Biochemist: The target is the epsilon subunit of DNA polymerase III from Gammaproteobacteria, the enzyme's proofreading exonuclease. We start with a 67-residue minibinder.

Target: MTAMSTAITRQIVLDTETTGMNQIGAHYEGHKIIEIGAVEVINRRLTGNNFHVYLKPDRLVDPEAFGVHGIADEFLMDKPAFGDVVDEFLDYIRGAELVIHNASFDIGFMDYEFAKLNRGIPKTDTFCKVTDSLALARKMFPGKRNSLDALCSRYEIDNSKRTLHGRCSMPRFWPTFI

Starting binder: MSEEDRLVELVAEDLKQIGGNSALQRILVAYYIVYIAEDGRDRFSDEDVKRIFRRANERLAEEARRQ

Computed backbone of the complex, before any changes:
Amino acid sequence: MTAMSTAITRQIVLDTETTGMNQIGAHYEGHKIIEIGAVEVINRRLTGNNFHVYLKPDRLVDPEAFGVHGIADEFLMDKPAFGDVVDEFLDYIRGAELVIHNASFDIGFMDYEFAKLNRGIPKTDTFCKVTDSLALARKMFPGKRNSLDALCSRYEIDNSKRTLHGRCSMPRFWPTFI
Amino acid sequence: MSEEDRLVELVAEDLKQIGGNSALQRILVAYYIVYIAEDGRDRFSDEDVKRIFRRANERLAEEARRQ
């Protein structure tokens, strides 16, 4: 009898921002990732080995998306393309458990970006375990709003990245996204 | 030390390490949901989690005032 119990699970907690999303059909079609933010957790401790990049999408950010994340087209003009960082990104996530809120959204975008590079990169769930924290939150807190924004607001976690930099005036009607 | 007290300390230390990077602070919420669920103890209600984060933020505010 051989017991193999010494593997340490490396978790990467990850979130992306995009140029927008489609309401009909594939949510990622025609859109691009513009920010990847991730932290590494080993033995329930942050290691400080973070991955945080902004990406040039070579298209405009939809106004509704800009209203949510505050990332302007001008800010993105001098950022690398997704293909410029993909090898570093793959090395960062390969073999890890990815913890993502509403994971199908981000995984859909990632797999779409991987496929467009035409480099034979397989789907993320073949080389990462994917854990959806939204699904867990819904199970833990039924009947409550469990979007990441709702949780941040409810738990008083700073979500100020959604403030428009250099643009102090907000539209009179700010769309609420789930 | 209770499980809640341990989580308060963990959350406070993690938020301190992240500092003012709100993009990374926001994704830590996702991690703590998974962490609580994986503990296998359905002991923490939404009100308990709210209290944990409030206590962690209060601890950070106290530390900031001492500096």
């Amino acid at each position: 009898m051989t017991a193999m119990s010494t593997a340490i699970t490396r978790q990467i907690v990850l979130d992306t921002e995009t140029t927008g999303m489609n309401q009909i059909g594939a949510h990622y079609e025609g859109h691009k990732i513009i920010e990847i933010g991730a932290v590494e957790v080993i033995n329930r401790r942050l290691t400080g080995n973070n991955f945080h990049v902004y990406l040039k999408p070579d298209r405009l950010v939809d106004p509704e998306a800009f209203g949510v994340h505050g990332i302007a087209d001008e800010f993105l003009m001098d950022k690398p393309a997704f293909g410029d960082v993909v090898d570093e990104f793959l090395d960062y996530i390969r073999g890890a458990e990815l913890v993502i809120h509403n994971a199908s959204f981000d995984i859909g975008f990632m797999d779409y970006e991987f496929a467009k590079l035409n480099r034979g990169i397989p789907k993320t769930d073949t080389f990462c375990k994917v854990t959806d924290s939204l699904a867990l939150a819904r199970k833990m807190f039924p009947g409550k709003r469990n979007s990441l924004d709702a949780l941040c607001s409810r738990y008083e976690i700073d979500n100020s990245k959604r403030t428009l930099h250099g643009r102090c005036s907000m539209p009179r009607f700010w769309p609420t996204f789930i | 030390m209770s499980e809640e007290d341990r989580l308060v300390e963990l959350v406070a230390e993690d938020l301190k390490q992240i500092g003012g990077n709100s993009a990374l602070q926001r994704i830590l919420v996702a991690y703590y949901i998974v962490y609580i669920a994986e503990d296998g103890r359905d002991r923490f209600s939404d009100e308990d989690v709210k209290r944990i984060f409030r206590r962690a933020n209060e601890r950070l505010a106290e530390e900031a005032r001492r500096q």

What does the site look like?

Structural biologist: It spans several target strands, helices and loops. The binder lays its second helix across them, with its first and third helices contributing at the edges. Every structure and outcome here comes from computation, and none from experimental measurement.

Biochemist: What does Val34Ala do, in the second helix?

Structural biologist: It is predicted to be tolerated, with no gain, so the starting design remains the current lead. Valine rests against the target's Val99, Thr131, Ser133 and Leu136, while alanine only grazes three of them. That packing seems dispensable.

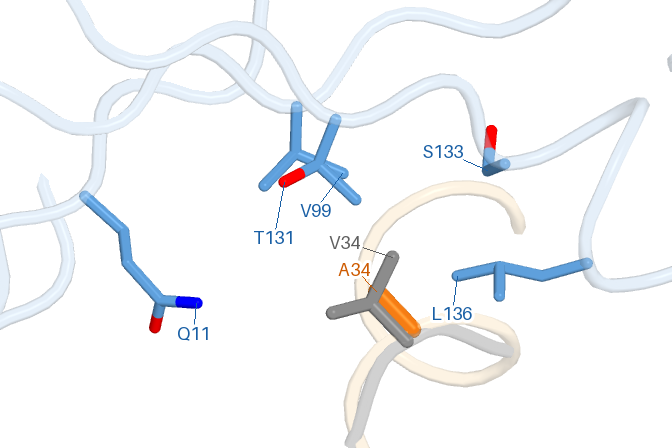
Val34Ala near the target's Val99, Thr131 and Leu136, with the old side chain gray, the new one orange and target residues blue. These views use one predicted model apiece and draw its polar contacts as dashes; a bond that most other predictions lack is treated as absent in the text.

Biochemist: And Arg26Tyr, earlier in that helix?

Structural biologist: That scores far below the current lead. Arginine forms salt bridges with the target's Asp15 and Asp149 and a hydrogen bond to Asn159. Tyrosine lies against the target's Leu148, Cys152 and Asn159 but makes none of those bonds. A neutral ring is probably a poor partner for two carboxylates.

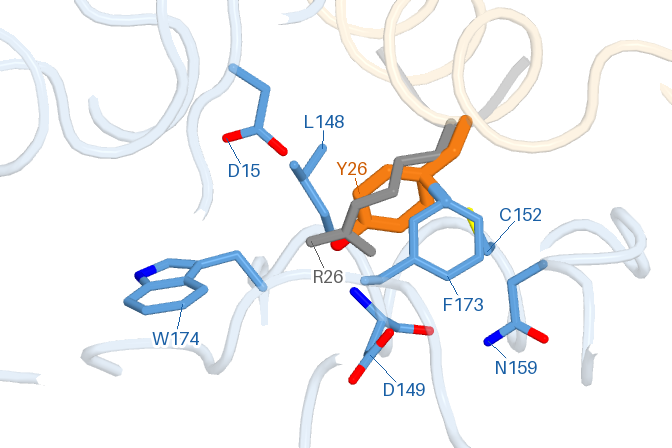
Arg26Tyr with the target's Asp15, Leu148, Asp149 and Asn159.

Biochemist: Suppose Arg26Tyr comes with Ser22Leu in the second helix and Lys50Leu in the third?

Structural biologist: The combination is predicted to be severely damaging. The arginine's salt bridges vanish again, and Leu22 loses serine's contact with the target's Asp158 and hydrogen bond to the Lys161 backbone. Leu50 still meets the target's Arg154 and Tyr155. Since Arg26Tyr alone is so costly, the leucines cannot be judged.

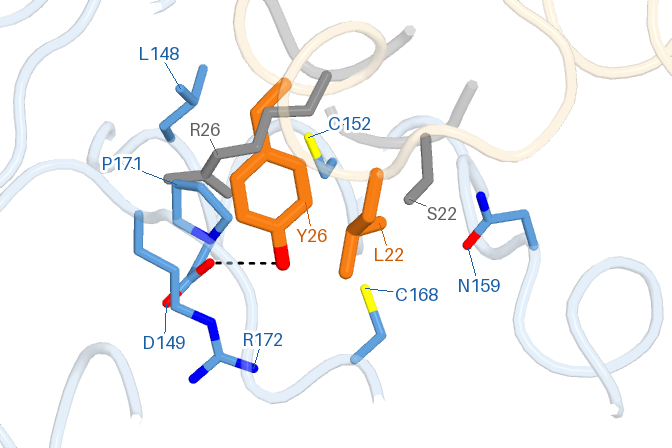
Arg26Tyr and Ser22Leu with the target's Leu148, Asp149 and Asn159.

Biochemist: What about Asn21His, in the loop before the second helix?

Structural biologist: It scores level with the current lead and is not kept. Both side chains just brush the target's His52, so this position appears peripheral.

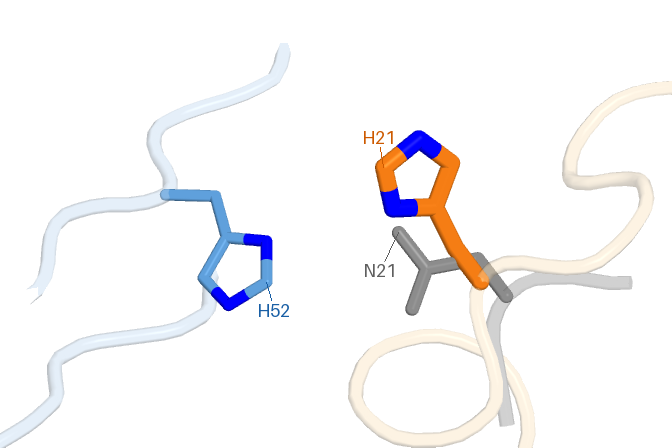
Asn21His beside the target's His52.

Biochemist: How do Tyr31Leu and Tyr35Arg fare together, in the second helix?

Structural biologist: They are predicted to be tolerated, leaving the current lead in place. Leucine preserves tyrosine's contacts with the target's Val13 and Val41. Arg35 stays against the target's Arg44 and adds a hydrogen bond to its backbone, but brings two positive charges close. Those effects may cancel.

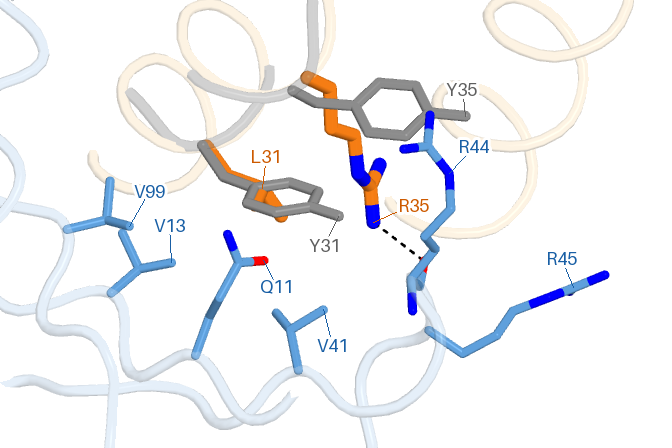
Tyr31Leu and Tyr35Arg with the target's Val13, Val41 and Arg44.

Biochemist: What happens with Ala37Leu, near that helix's end?

Structural biologist: It is predicted to diminish binding. Alanine touches the target's Leu136, and leucine reaches Met140 too. However, the binder's Ile36 loses that methionine and its Val34 loses the target's Thr131, suggesting that the added bulk displaces neighbouring contacts.

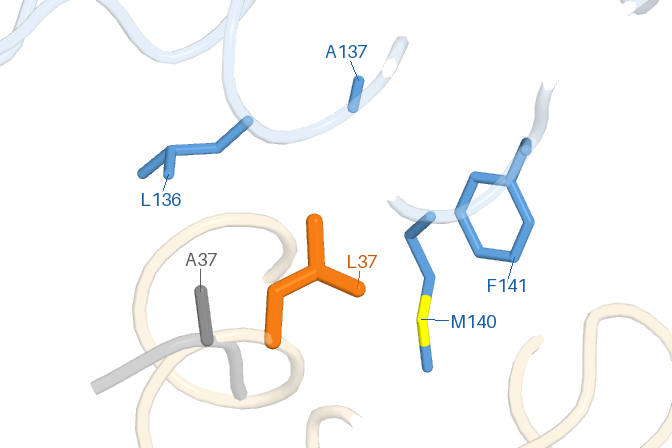
Ala37Leu with the target's Leu136 and Met140.

Biochemist: And Tyr31Asp, in the middle of the helix?

Structural biologist: This candidate is inferior by the score. Tyrosine covers the target's Val13 and Val41, whereas aspartate reaches only Val13. Holding a carboxylate against nonpolar valine probably costs it hydration without offering a compensating partner.

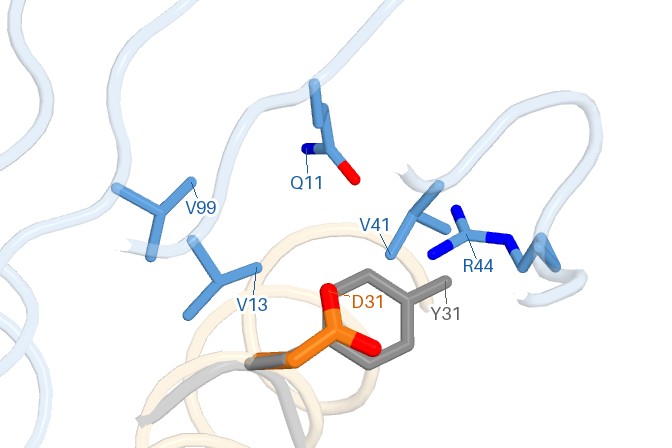
Tyr31Asp with the target's Val13 and Val41.

Biochemist: What does Glu38Phe do, toward the end of the same helix?

Structural biologist: It scores below the current lead. Glutamate sits near the target's similarly charged Glu97, while phenylalanine settles on Leu136 and Met140. That sounds favorable, but the binder's Leu15 loses the target's Ile157, and its Asp46 packs less against the target's Lys144. The ring may shift the binder's seating.

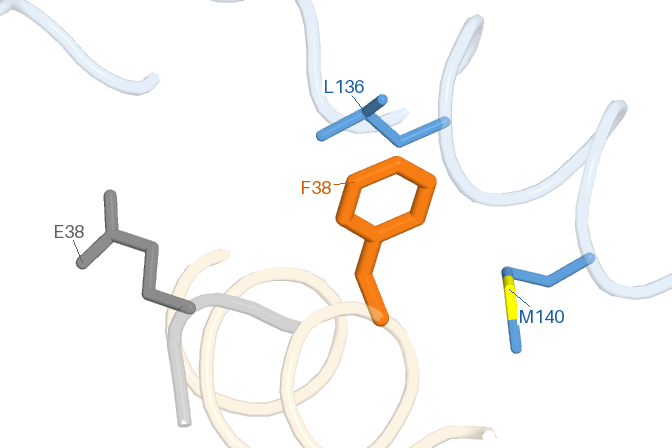
Glu38Phe with the target's Leu136 and Met140, the old binder overlaid on the new pose.

Biochemist: How about Arg26Gln?

Structural biologist: The substitution is predicted to be damaging. Glutamine hydrogen-bonds to the target's Asp149 and touches Cys152 and Asn159, but both salt bridges are gone. The penalty is smaller than with tyrosine, suggesting that a neutral hydrogen bond partly replaces the charge.

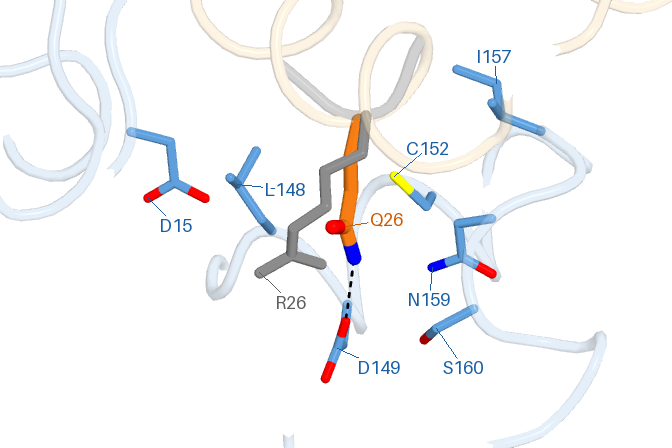
Arg26Gln with the target's Asp15, Asp149, Cys152 and Asn159.

Biochemist: What about Ala30Thr in the second helix, with Asn57Glu in the third?

Structural biologist: That pair is far inferior by the score. Threonine settles against the target's Val13 and Val99, which alanine only skims. Glu57 loses asparagine's faint contact with the target's Tyr155 and Glu156. A hydroxyl among valines could be costly, as could an acid near Glu156, but neither substitution is isolated.

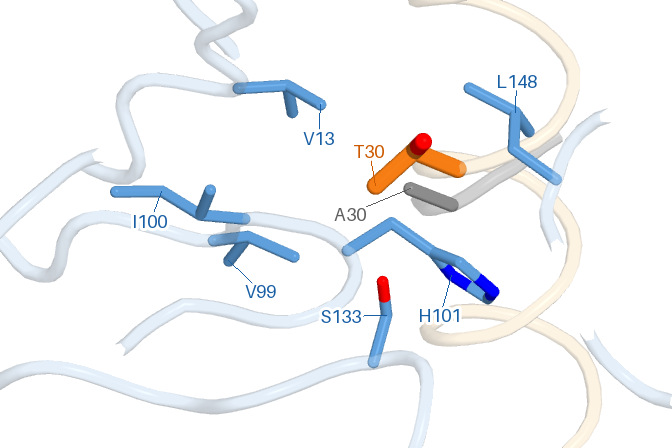
Ala30Thr with the target's Val13, Val99 and His101.

Biochemist: And Leu24Met, early in the second helix?

Structural biologist: The score is essentially unchanged, so the current lead stays. Leucine lies on the target's Gly37 and Val39, and methionine on Val39 and Asn50. It looks like an even trade between similarly sized hydrophobic residues.

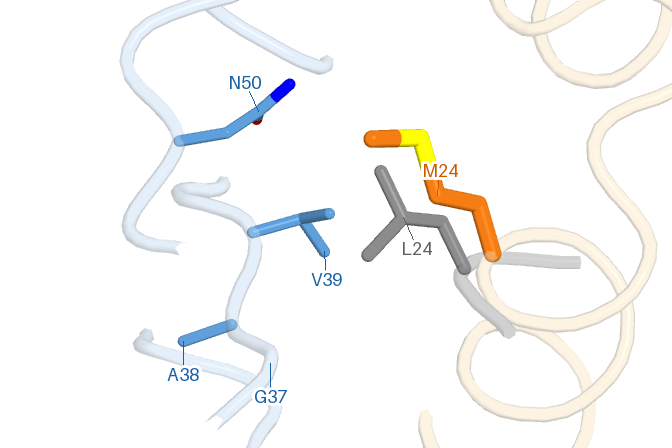
Leu24Met with the target's Gly37, Val39 and Asn50.

Biochemist: How does the second helix take Tyr31Phe with Ile33Arg?

Structural biologist: Together they are predicted to diminish binding sharply. Phenylalanine keeps the target's Val13 and Val41 and adds Arg44. Isoleucine nestles among the target's Ser133, Leu136, Ala137 and Phe141; arginine retains only Phe141 of those, hydrogen-bonds to Asn146 and Tyr155, and approaches the positive Arg154. Charging that largely nonpolar patch is the likelier cause, though the pairing leaves it unproven.

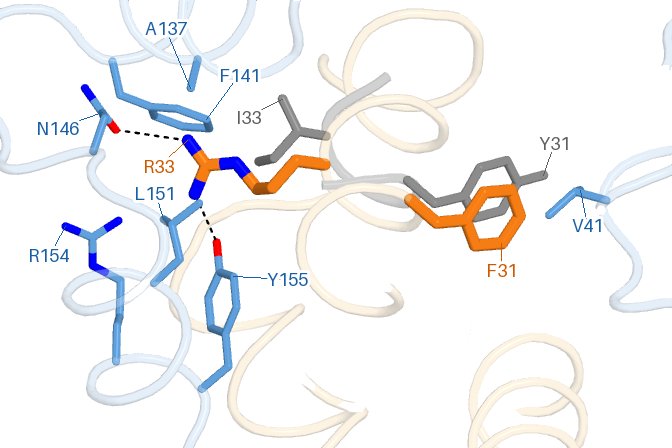
Ile33Arg and Tyr31Phe with the target's Val41, Phe141, Asn146, Arg154 and Tyr155.

Biochemist: What does Val29Met do, in the same helix?

Structural biologist: It is predicted to be tolerated, but does not replace the current lead. Methionine keeps valine's contacts with the target's Leu148, Leu151, Tyr155 and Ile157 and adds Cys152. Meanwhile the binder's Arg26 loses its hydrogen bond to the target's Asn159, perhaps offsetting the extra packing.

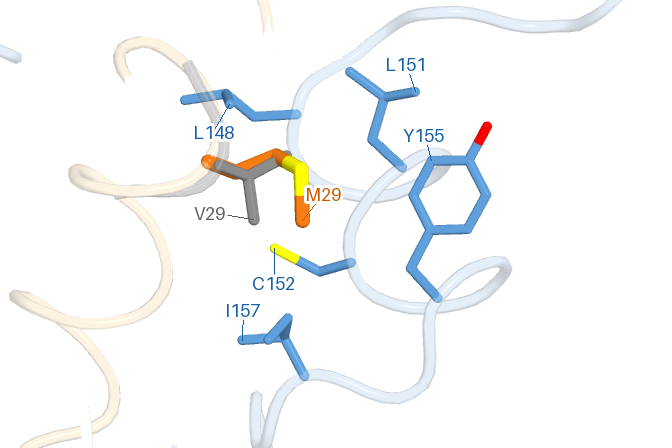
Val29Met with the target's Leu148, Leu151, Cys152, Tyr155 and Ile157.

Biochemist: And Lys50Gln, in the third helix?

Structural biologist: That is predicted to boost binding, and it becomes the current lead. Both side chains lie against the target's Arg154 and Tyr155, but glutamine brings no positive charge to that arginine. The binder's Glu47 also gains a salt bridge with the target's Lys144. Better charge matching is a plausible explanation.

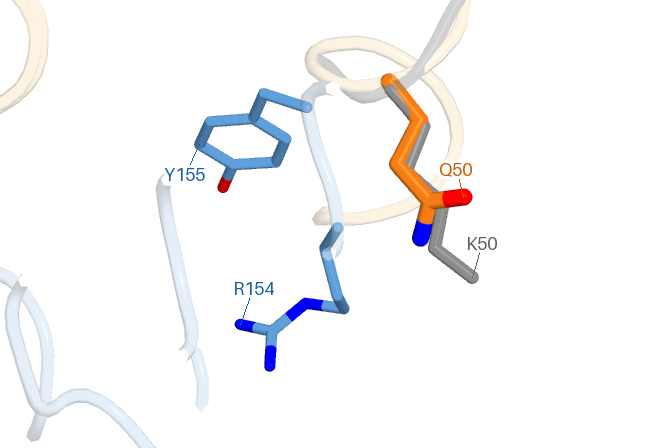
Lys50Gln with the target's Arg154 and Tyr155.

Biochemist: On that background, what does Glu38Asp do?

Structural biologist: It scores about even with the current lead and is set aside. The shorter acid no longer sits close to the target's Glu97 and makes only glancing contact with Arg44. That repulsion apparently matters little.

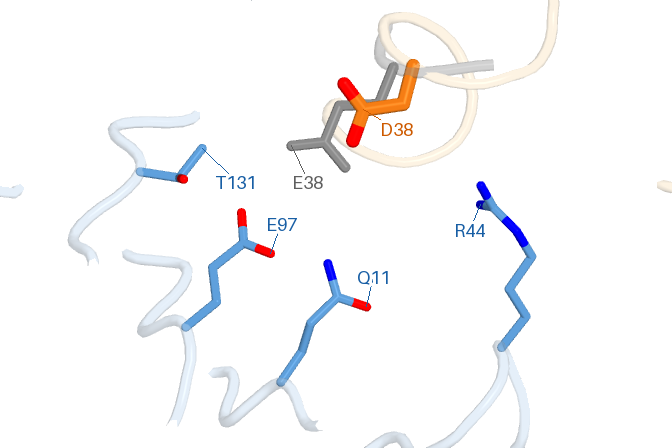
Glu38Asp with the target's Arg44 and Glu97.

Biochemist: What about Leu15Val, Arg26Gln and Asp46Ala, one in each helix?

Structural biologist: This candidate scores far below the current lead. Val15 falls short of the target's Ile157, which leucine reaches. Gln26 forfeits both of arginine's salt bridges. Ala46 keeps the target's Phe141 but loses aspartate's salt bridges to Lys144 and Arg154 and hydrogen bond to Tyr155. Removing two charged anchors probably compounds the harm, although only Arg26Gln has a separate result.

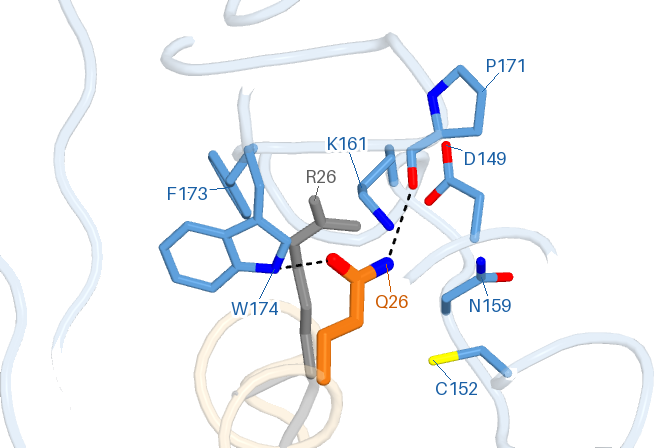
Arg26Gln with the target's Asp149, Cys152 and Asn159.

Biochemist: How do Ile27Leu and Ala30Ile fare, in the second helix?

Structural biologist: The pair is superior by the score and joins Lys50Gln in the current lead. Leucine keeps isoleucine's contacts with the target's Val13, Asp15, Ala38 and Val39 and adds Leu14. Ile30 rests firmly on the target's Val13, Val99, His101 and Leu148, where alanine hardly reaches. The binder's Glu13 also gains a salt bridge with the target's Arg45. Filling space without threonine's hydroxyl may help, but the credit cannot be divided.

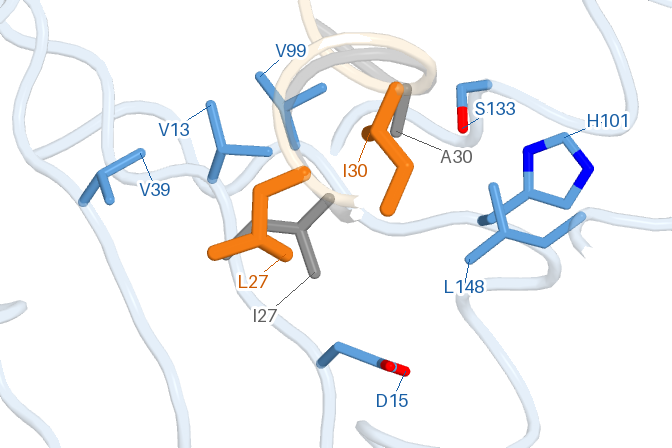
Ile27Leu and Ala30Ile with the target's Val13, Val39, Val99, His101 and Leu148.

Biochemist: And Leu24Phe and Tyr31Gln in the second helix, with Asn57Lys in the third?

Structural biologist: They are predicted to be advantageous, and all three enter the current lead. Phenylalanine extends leucine's coverage of the target's Val39 and Asn50 to His52. Gln31 gives up the target's Val13 but keeps Val41 and hydrogen-bonds to the Arg44 backbone; unlike aspartate, it is uncharged. Where asparagine makes only faint contact, Lys57 forms a salt bridge with the target's Glu156 and a hydrogen bond to its backbone. Any of these could contribute.

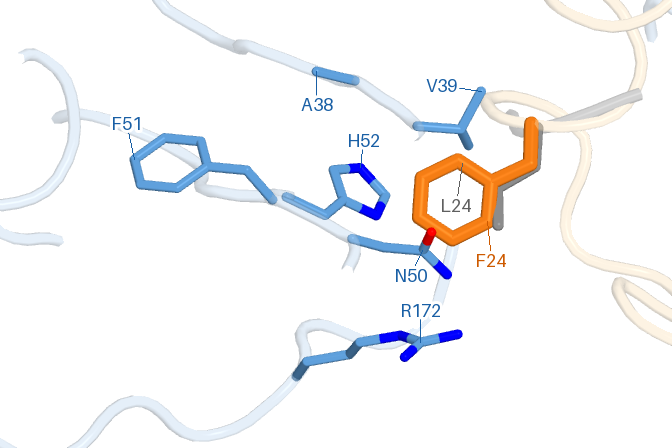
Leu24Phe with the target's Val39, Asn50 and His52.

Biochemist: Which design is best overall?

Structural biologist: The one carrying Leu24Phe, Ile27Leu, Ala30Ile, Tyr31Gln, Lys50Gln and Asn57Lys. It scores far above the starting design, and its interface is predicted with confidence.

Its sequence is: MSEEDRLVELVAEDLKQIGGNSAFQRLLVIQYIVYIAEDGRDRFSDEDVQRIFRRAKERLAEEARRQ

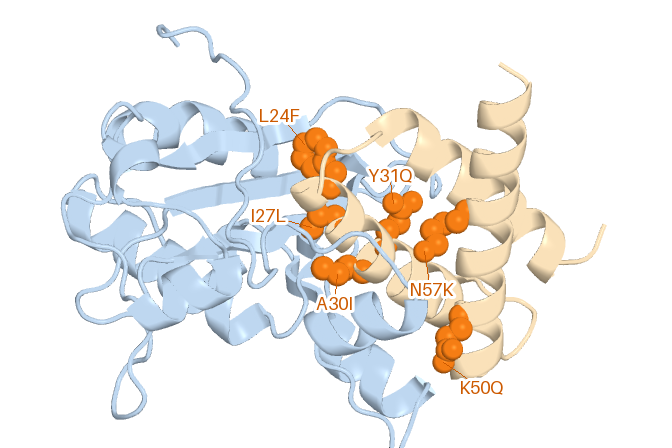
The final complex, with the target pale blue, the binder pale orange and side chains differing from the start as orange spheres.

Biochemist: So what does this target want from a binder?

Structural biologist: The predictions favor a second helix with a hydrophobic face. The binder's Phe24, Leu27 and Ile30 cover the target's strands around Val13, Val39 and Val99, while its Val29 and Ile33 meet the nonpolar surface around the target's Leu148, Tyr155 and Phe141. Binder position 31 accepts varied side chains in combinations, with uncharged glutamine in the best design, and position 34 tolerates alanine.

They also favor matched charges. The clearest case is the binder's Arg26, between the target's Asp15 and Asp149. On the third helix, neutral Gln50 is preferred to lysine beside the target's Arg154. The binder's Asp46 pairs with that arginine and its Lys57 with the target's Glu156, though neither contribution is isolated.

The predictions argue against replacing the binder's Arg26, putting aspartate at 31, or adding bulky hydrophobic residues at 37 or 38. Arginine at 33, and threonine at 30 with glutamate at 57, are suspect on evidence from combinations only. Extra contacts seem most useful when the existing packing and salt bridges survive.